Engineer: The target is a CAP-Gly domain-containing protein from ray-finned fish, with this sequence: QSSRSSSSLSSASRYSQSVRSWKTSHGPHRVFVPHSPMDLQLGHRVRIMLPSGRISTGTVRFLGNLQGEPELHLGVELQSHDASLCDGSHNGHTYFECKPGHGAFVPFHKLLMAWE

The starting design is a 78-residue minibinder: MIKVKISVKDFKKFLKEMKKKVDDPEMNEYFDYIMEQLIKYNIDDKNVYEVEVEDGISGTEFAILFIHKVFKKIIYGQ

A model of the two together, with the target as the first chain:
Amino acid sequence: QSSRSSSSLSSASRYSQSVRSWKTSHGPHRVFVPHSPMDLQLGHRVRIMLPSGRISTGTVRFLGNLQGEPELHLGVELQSHDASLCDGSHNGHTYFECKPGHGAFVPFHKLLMAWE
Amino acid sequence: MIKVKISVKDFKKFLKEMKKKVDDPEMNEYFDYIMEQLIKYNIDDKNVYEVEVEDGISGTEFAILFIHKVFKKIIYGQ
């Protein structure tokens, strides 16, 4: 049951964003498009398309099946608040925890890119 | 669902146009990554691909999903 989340790394990744894009071509913050769910890990920074069509950035907190959904989903804690977003729960089941308005669940095909 | 065909040559041109239109650093990383993969794998400009994209979506949203699906078909065979 214990989470292997690396939430302690989230502030470090924010600091590296503006520096990494400027100086390194082979650094740890290289963008890629995941081929399959096997290419993702909890803690990956990702950019997804929400059901609304809005594109948003966050951190992978869950990867797996949701009860009642046929497709594999990722649970993402988003940087930006939106009142229509969740707190890591879906249909009464908690898959991860975040502040209300920061959680989203999307099927894998709505994942546009990730940073390693 | 809408079926759309595109050559790699036209797809590269479309990527460049979308990069200018969207004007977003993170989306530009995405478009650049896609272009780099096409070059890395020496994809023939004359190849033509067909994808199905959800209809009823805004122009920009549709274009991004279209680009995503074309990329995955070309590079991942999906």

How does it sit?

Analyst: All structures and binding effects here are computed, and none is measured experimentally. The binder mainly uses its second and third helices. Its Asp24 and Glu26 form salt bridges with target Arg47, and its Glu54 pairs with target Lys110. Binder Tyr30, Tyr33, Phe71 and Tyr76 gather around Val33 in a target loop, while binder Ile64 and Leu65 cover Met49 on a target strand.

Engineer: With that as the parent sequence, what do E54R and Y76R do together?

Analyst: Predicted binding is greatly reduced. In the parent, loop residue Glu54 complements target Lys110, while Tyr76 on helix 3 lies against target Val33, Pro34 and His35. The variant has no reliable docked structure. Charge repulsion and loss of the ring could both contribute.

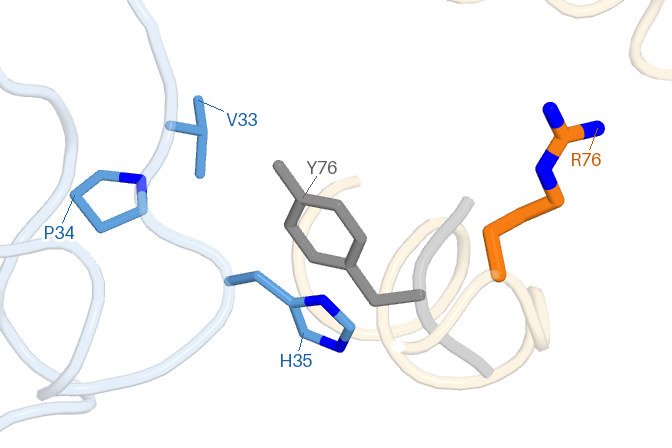
Y76R is overlaid on the parent pose near target Val33, Pro34 and His35, with the old side chain gray, the new one orange and target residues blue. These views use one predicted model apiece and draw its polar contacts as dashes; the text follows the consensus of the predictions, so the two can differ.

Engineer: What about Y30F, on helix 2?

Analyst: It is strongly disfavored by the calculation. Binder Tyr30 rests against target Val33, Leu112 and Met113, and the variant cannot be placed with confidence. Only a hydroxyl is removed, and it has no identified hydrogen bond to the target, so the contacts leave this unexplained.

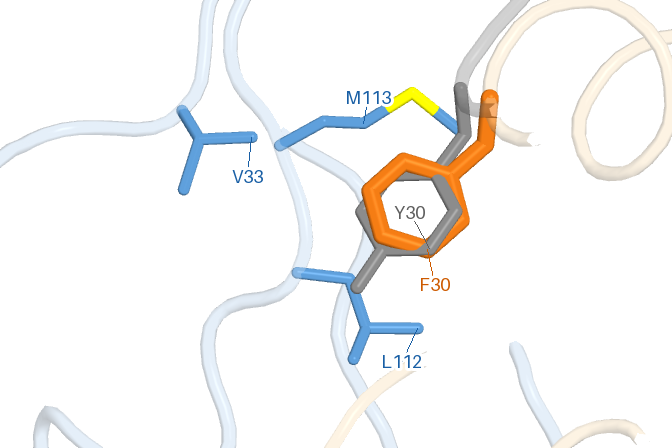
Y30F is overlaid on the parent pose beside target Val33, Leu112 and Met113.

Engineer: And L65Y, on helix 3?

Analyst: Predicted binding is improved. The leucine touches only target Met49. Tyrosine keeps that contact, reaches target Lys110 and Leu112, and hydrogen-bonds to the backbone and side chain of target His109. A longer, aromatic side chain with a polar tip seems to span this patch better. Binder Ile57 and Glu61 also gain contacts with target Met49 and Ile55, respectively. This variant becomes the parent sequence.

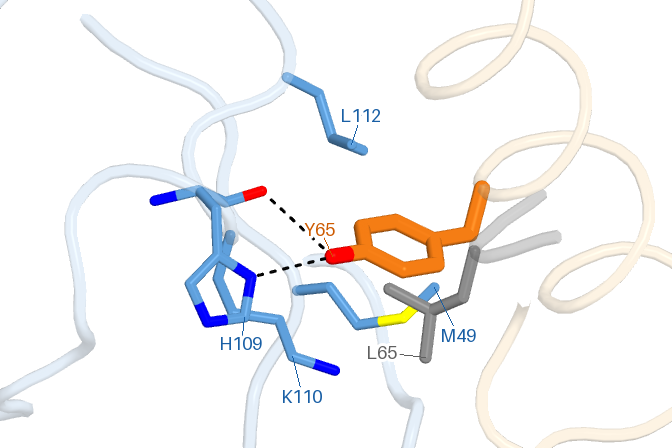
L65Y is shown with target Met49, His109, Lys110 and Leu112.

Engineer: How does E36Q with E54L fare?

Analyst: The pair is predicted to diminish binding sharply. In this parent, Glu36 on helix 2 forms a salt bridge with target Arg30, as Glu54 does with target Lys110. The glutamine holds no lasting contact, and the leucine only grazes Lys110. Losing the charge pairs is a likely cause, though their shares cannot be separated.

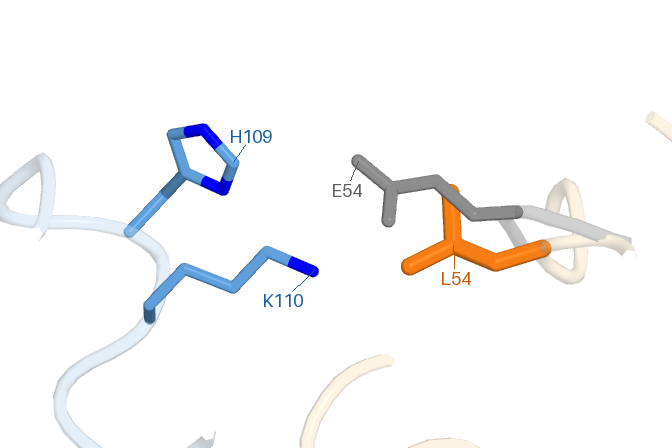
E54L is shown near target His109 and Lys110.

Engineer: What happens with M27K?

Analyst: It is computed to be highly unfavorable. Binder Met27, on helix 2, lies against target Arg47 and Met113, and no dependable pose emerges with lysine. Putting a positive charge beside an arginine, in place of a nonpolar contact, is plausibly the problem.

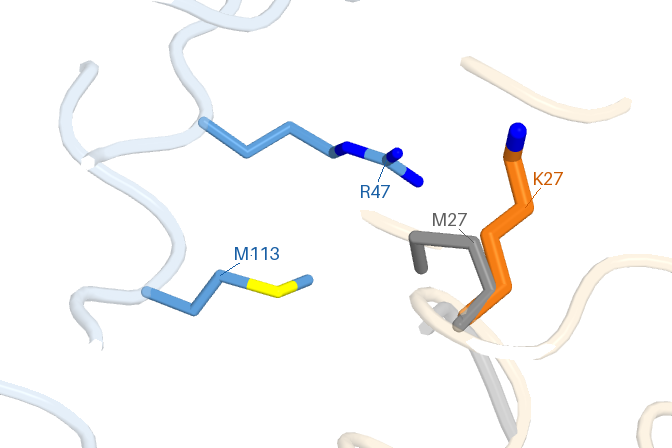
M27K is overlaid on the parent pose by target Arg47 and Met113.

Engineer: And D24N with Q78R, both in loops?

Analyst: Together they are predicted to be strongly deleterious. Binder Asp24 pairs with target Arg47, and the binder's last residue, Gln78, hydrogen-bonds to the backbone of target His35. Asparagine cannot keep a salt bridge, but the variant's placement is uncertain, and either replacement could be responsible.

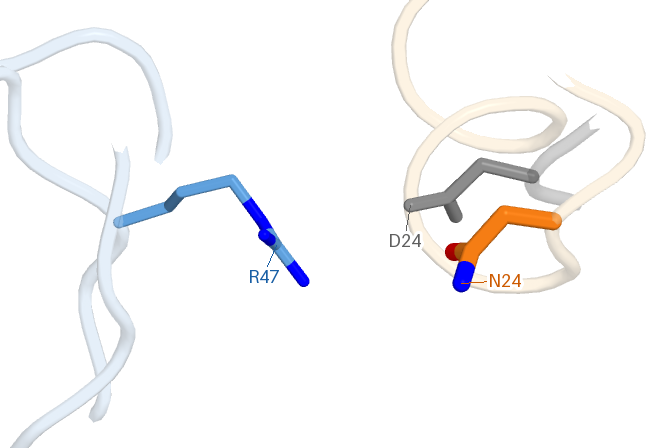
D24N is shown with target Arg47.

Engineer: What does K72L do on helix 3?

Analyst: Predicted binding is much reduced. The lysine only brushes target Phe108 and His109, and the leucine scarcely reaches target Val33. However, binder Tyr76 and Gln78 lose their hydrogen bonds to the backbone of target Val33 and His35, which suggests an indirect cost at the binder's C-terminal end.

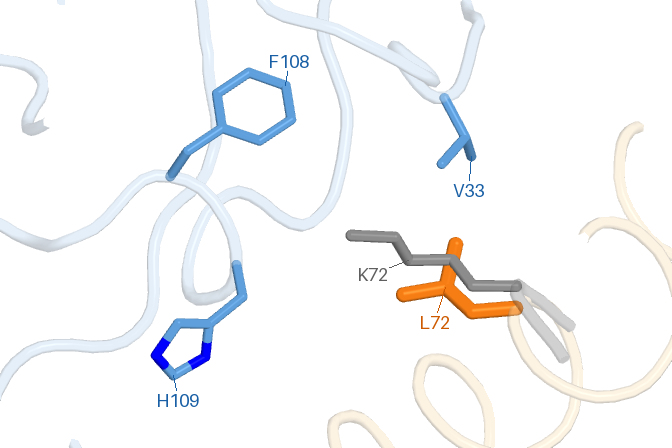
K72L is shown among target Val33, Phe108 and His109.

Engineer: How about Y76I?

Analyst: The calculation disfavors it heavily. Binder Tyr76 hydrogen-bonds to the backbone of target Val33 and leans on Pro34 and His35 in the same loop. With isoleucine, the binder has no trustworthy pose. A short, branched hydrophobic group apparently cannot stand in for the ring and hydroxyl.

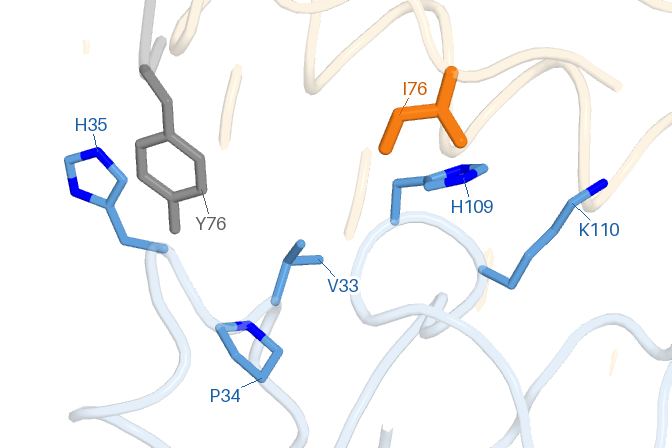
Y76I is overlaid on the parent pose near target Val33, Pro34 and His35.

Engineer: What if K72Q accompanies Y76R?

Analyst: That is predicted to diminish binding greatly. Binder Gln72 gains a hydrogen bond to the backbone of target Pro34, but Arg76 trades the tyrosine's packing and hydrogen bond for a glancing contact with target His35. Binder Gln78 also loses its bond to that histidine's backbone. The new bond seems too little to compensate.

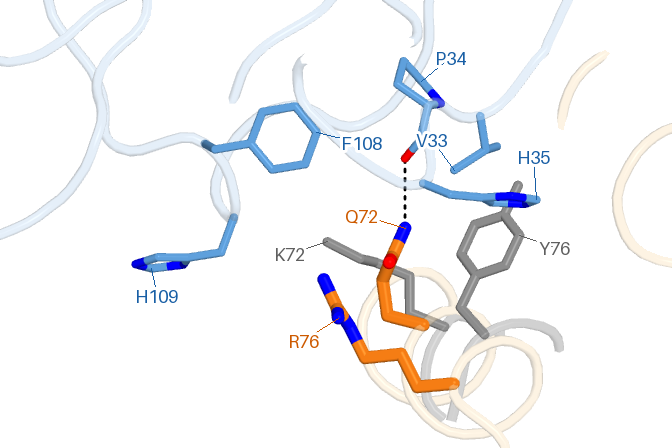
Y76R and K72Q are shown with target Val33, Pro34, His35, Phe108 and His109.

Engineer: And E29K with Y33E, on helix 2?

Analyst: The combination is computed to be very unfavorable. Binder Glu29 touches target Val31 and hydrogen-bonds to target Trp115, while binder Tyr33 covers target Val31, Phe32 and Val33. The variant's contacts cannot be assigned reliably. Lysine cannot accept a hydrogen bond from tryptophan, and glutamate suits a nonpolar stretch poorly, so both may hurt.

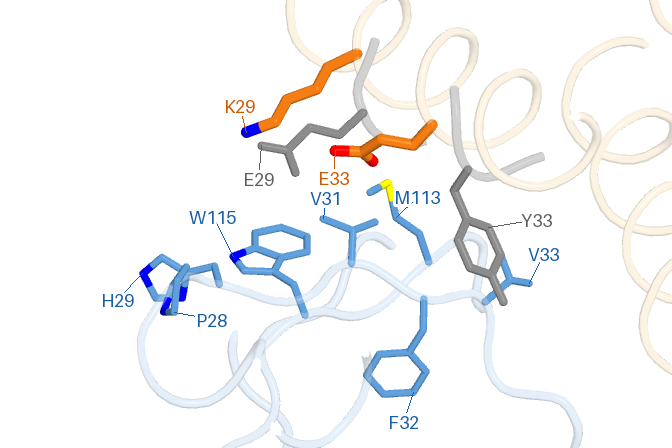
Y33E and E29K are shown near target Val31, Phe32, Val33 and Trp115.

Engineer: What does Y76R do alone?

Analyst: Predicted binding is sharply reduced. Arginine keeps none of the tyrosine's hold on target Val33, Pro34 and His35, and binder Gln78 loses its hydrogen bond, although binder Lys72 gains one to the backbone of target Pro34. This replacement could therefore account for both earlier pairs containing it, without showing that its partners are harmless.

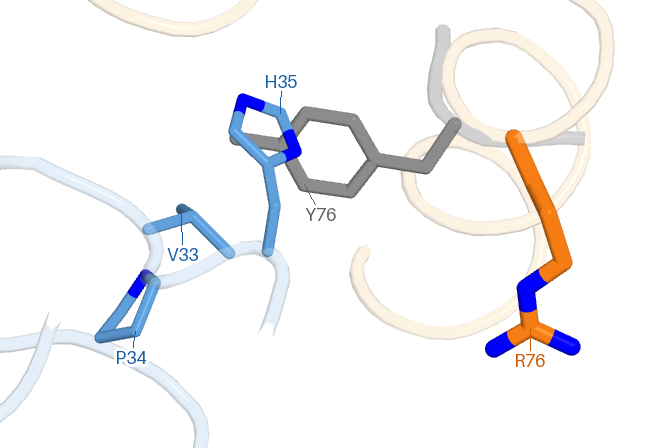
Y76R is shown beside target Val33, Pro34 and His35.

Engineer: How does E26A with Y65F come out?

Analyst: It is predicted to be highly deleterious. On helix 2, alanine still touches target Trp115 but gives up the glutamate's salt bridges to target Arg45 and Arg47. Phenylalanine stays against target Met49 and Leu112 but loses His109 and Lys110. The binder also shifts. The lost polar interactions may explain this, with neither replacement isolated.

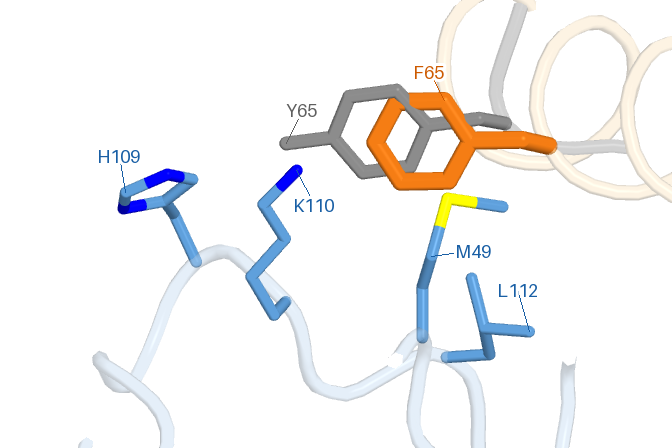
Y65F is shown with target Met49, His109, Lys110 and Leu112.

Engineer: What about V53I with H68N?

Analyst: The pair is predicted to boost binding. Binder position 53, on strand 2, has no persistent target contact before or after. On helix 3, His68 hydrogen-bonds to the backbone of target Leu111, whereas Asn68 bonds to that of target Leu112, and both touch Leu112. Binder Glu29 gains a bond to the backbone of target Val31, and binder Glu61 and Lys72 pick up target Arg54 and Val33, respectively, though Tyr65 loses its bonding to target His109. The smaller asparagine may let the helix settle better, but Ile53 could act through the binder's fold. Both replacements join L65Y in the parent sequence.

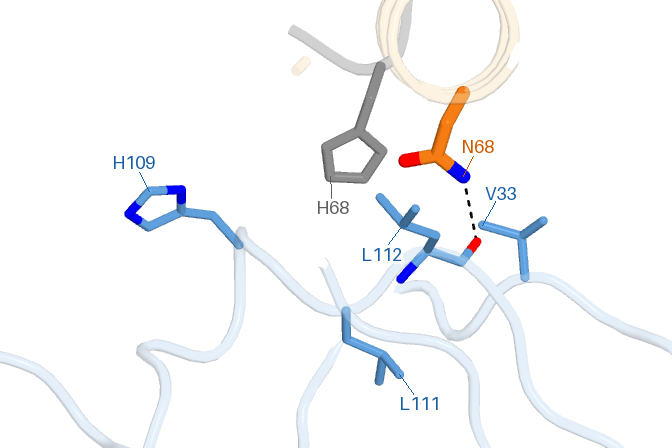
H68N is shown with target Val33, His109, Leu111 and Leu112.

Engineer: And Y33F with Y76K?

Analyst: This variant is strongly disfavored by the calculation. Binder Phe33 still covers target Val31, Phe32 and Val33 but no longer reaches His29. Binder Lys76 merely skims target His35, without the tyrosine's bond to target Val33, and binder Glu29 loses its bond to target Val31. That fits the other losses at position 76, though Y33F may contribute.

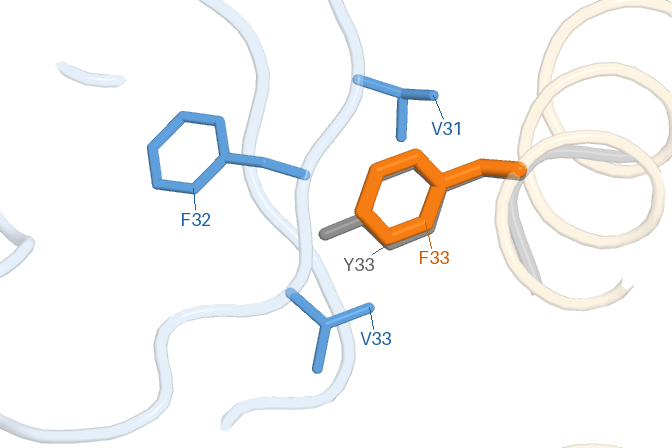
Y33F is shown by target Val31, Phe32 and Val33, with the parent binder overlaid on the new pose.

Engineer: What comes of E54Q with E61K?

Analyst: Predicted binding is greatly reduced. Binder Glu54 pairs with target Lys110, and Glu61, on helix 3, lies against target Arg54 and Ile55. No convincing pose remains. Neutralizing one acid and putting lysine near an arginine probably both work against this positively charged surface.

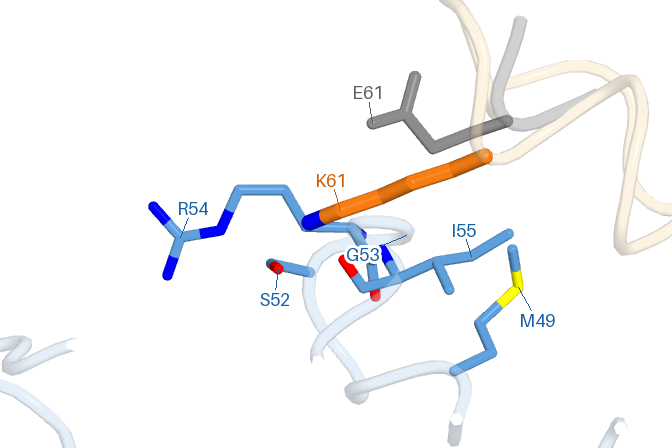
E61K is overlaid on the parent pose near target Met49, Gly53, Arg54 and Ile55.

Engineer: How about E29N with Y33F?

Analyst: The result is computed to be strongly unfavorable. Binder Glu29 hydrogen-bonds to target Trp115 and the backbone of target Arg30 and Val31, whereas the shorter asparagine hardly reaches Val31. Binder Phe33 keeps target Phe32 and Val33 but loses His29 and Val31. The binder moves, and its Asp24 parts from target Arg47. Glu29 may help set the pose, but Y33F never appears alone, so the cause stays open.

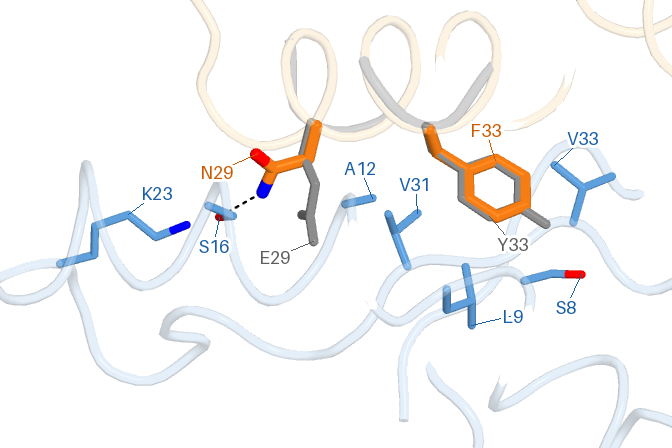
Y33F and E29N are shown with target residues including Lys23, Val31 and Val33, with the parent binder overlaid on the new pose.

Engineer: What does E36V do?

Analyst: It is predicted to diminish binding, though less severely than the other losses. In this parent, Glu36 touches and hydrogen-bonds to target His29. Valine makes no lasting contact, and binder Glu61 loses target Arg54. Glutamine at position 36 also fails to hold a contact, so the negative charge may matter as well as the reach.

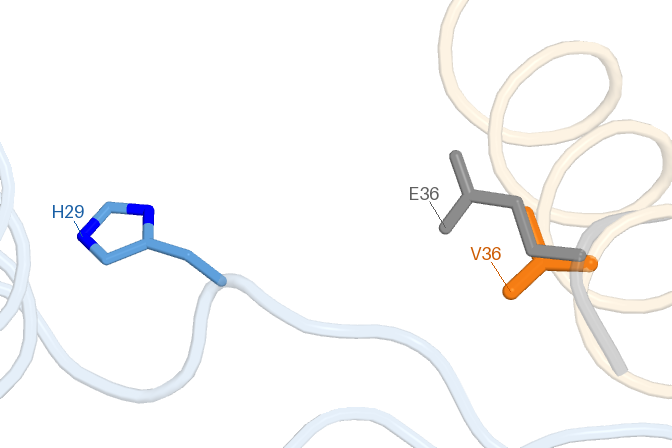
E36V is shown beside target His29.

Engineer: And I57K?

Analyst: It is predicted to be very deleterious. Ile57, in a binder loop, rests on target Met49, and the lysine variant has no well-defined placement. A charged group is probably a poor partner for that nonpolar side chain.

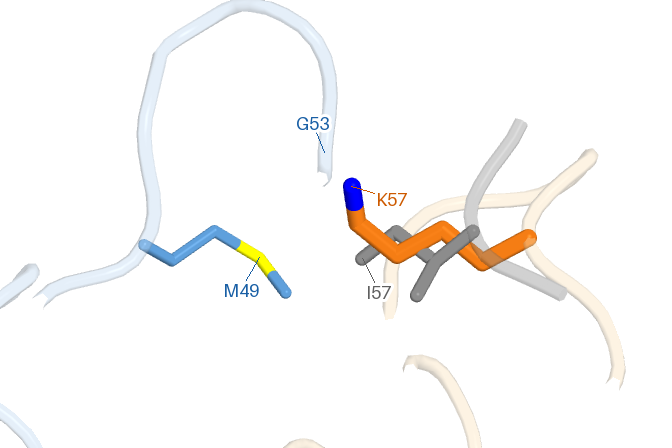
I57K is overlaid on the parent pose near target Met49 and Gly53.

Engineer: Which design comes out best overall?

Analyst: The one carrying V53I, L65Y and H68N. Its predicted binding is greatly improved over the start, and its interface is modelled with confidence. Its sequence is: MIKVKISVKDFKKFLKEMKKKVDDPEMNEYFDYIMEQLIKYNIDDKNVYEVEIEDGISGTEFAIYFINKVFKKIIYGQ

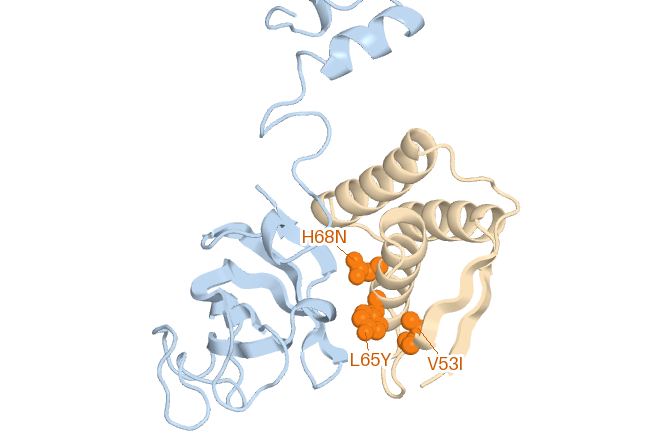
The whole final complex is shown with the target pale blue, the binder pale orange and the V53I, L65Y and H68N side chains as orange spheres.

Engineer: What does this target want from a binder?

Analyst: The predictions favor nonpolar and aromatic contacts bordered by acids. Binder Tyr33, Phe71 and Tyr76 hold the target loop around Val33, with Tyr76 also bonding to its backbone. Binder Met27 and Tyr30 cover target Met113, while Ile57, Ile64 and Tyr65 cover the patch formed by target Met49, Ile55 and Leu112. Tyrosine is favored over leucine at 65, and a small hydrogen-bonding asparagine at 68 is favored in company with Ile53.

Around these, the favored design keeps acids at 24, 26 and 54 facing the target's Arg45, Arg47 and Lys110, and glutamates at 29 and 36 bonding to the target loop, though most of that evidence comes from paired replacements. The predictions argue against lysine at 27 or 57, against removing those acids, and against trading Tyr76 for an aliphatic or basic residue. They also call for care with changes that look mild, since both Y30F and K72L carry a large computed cost.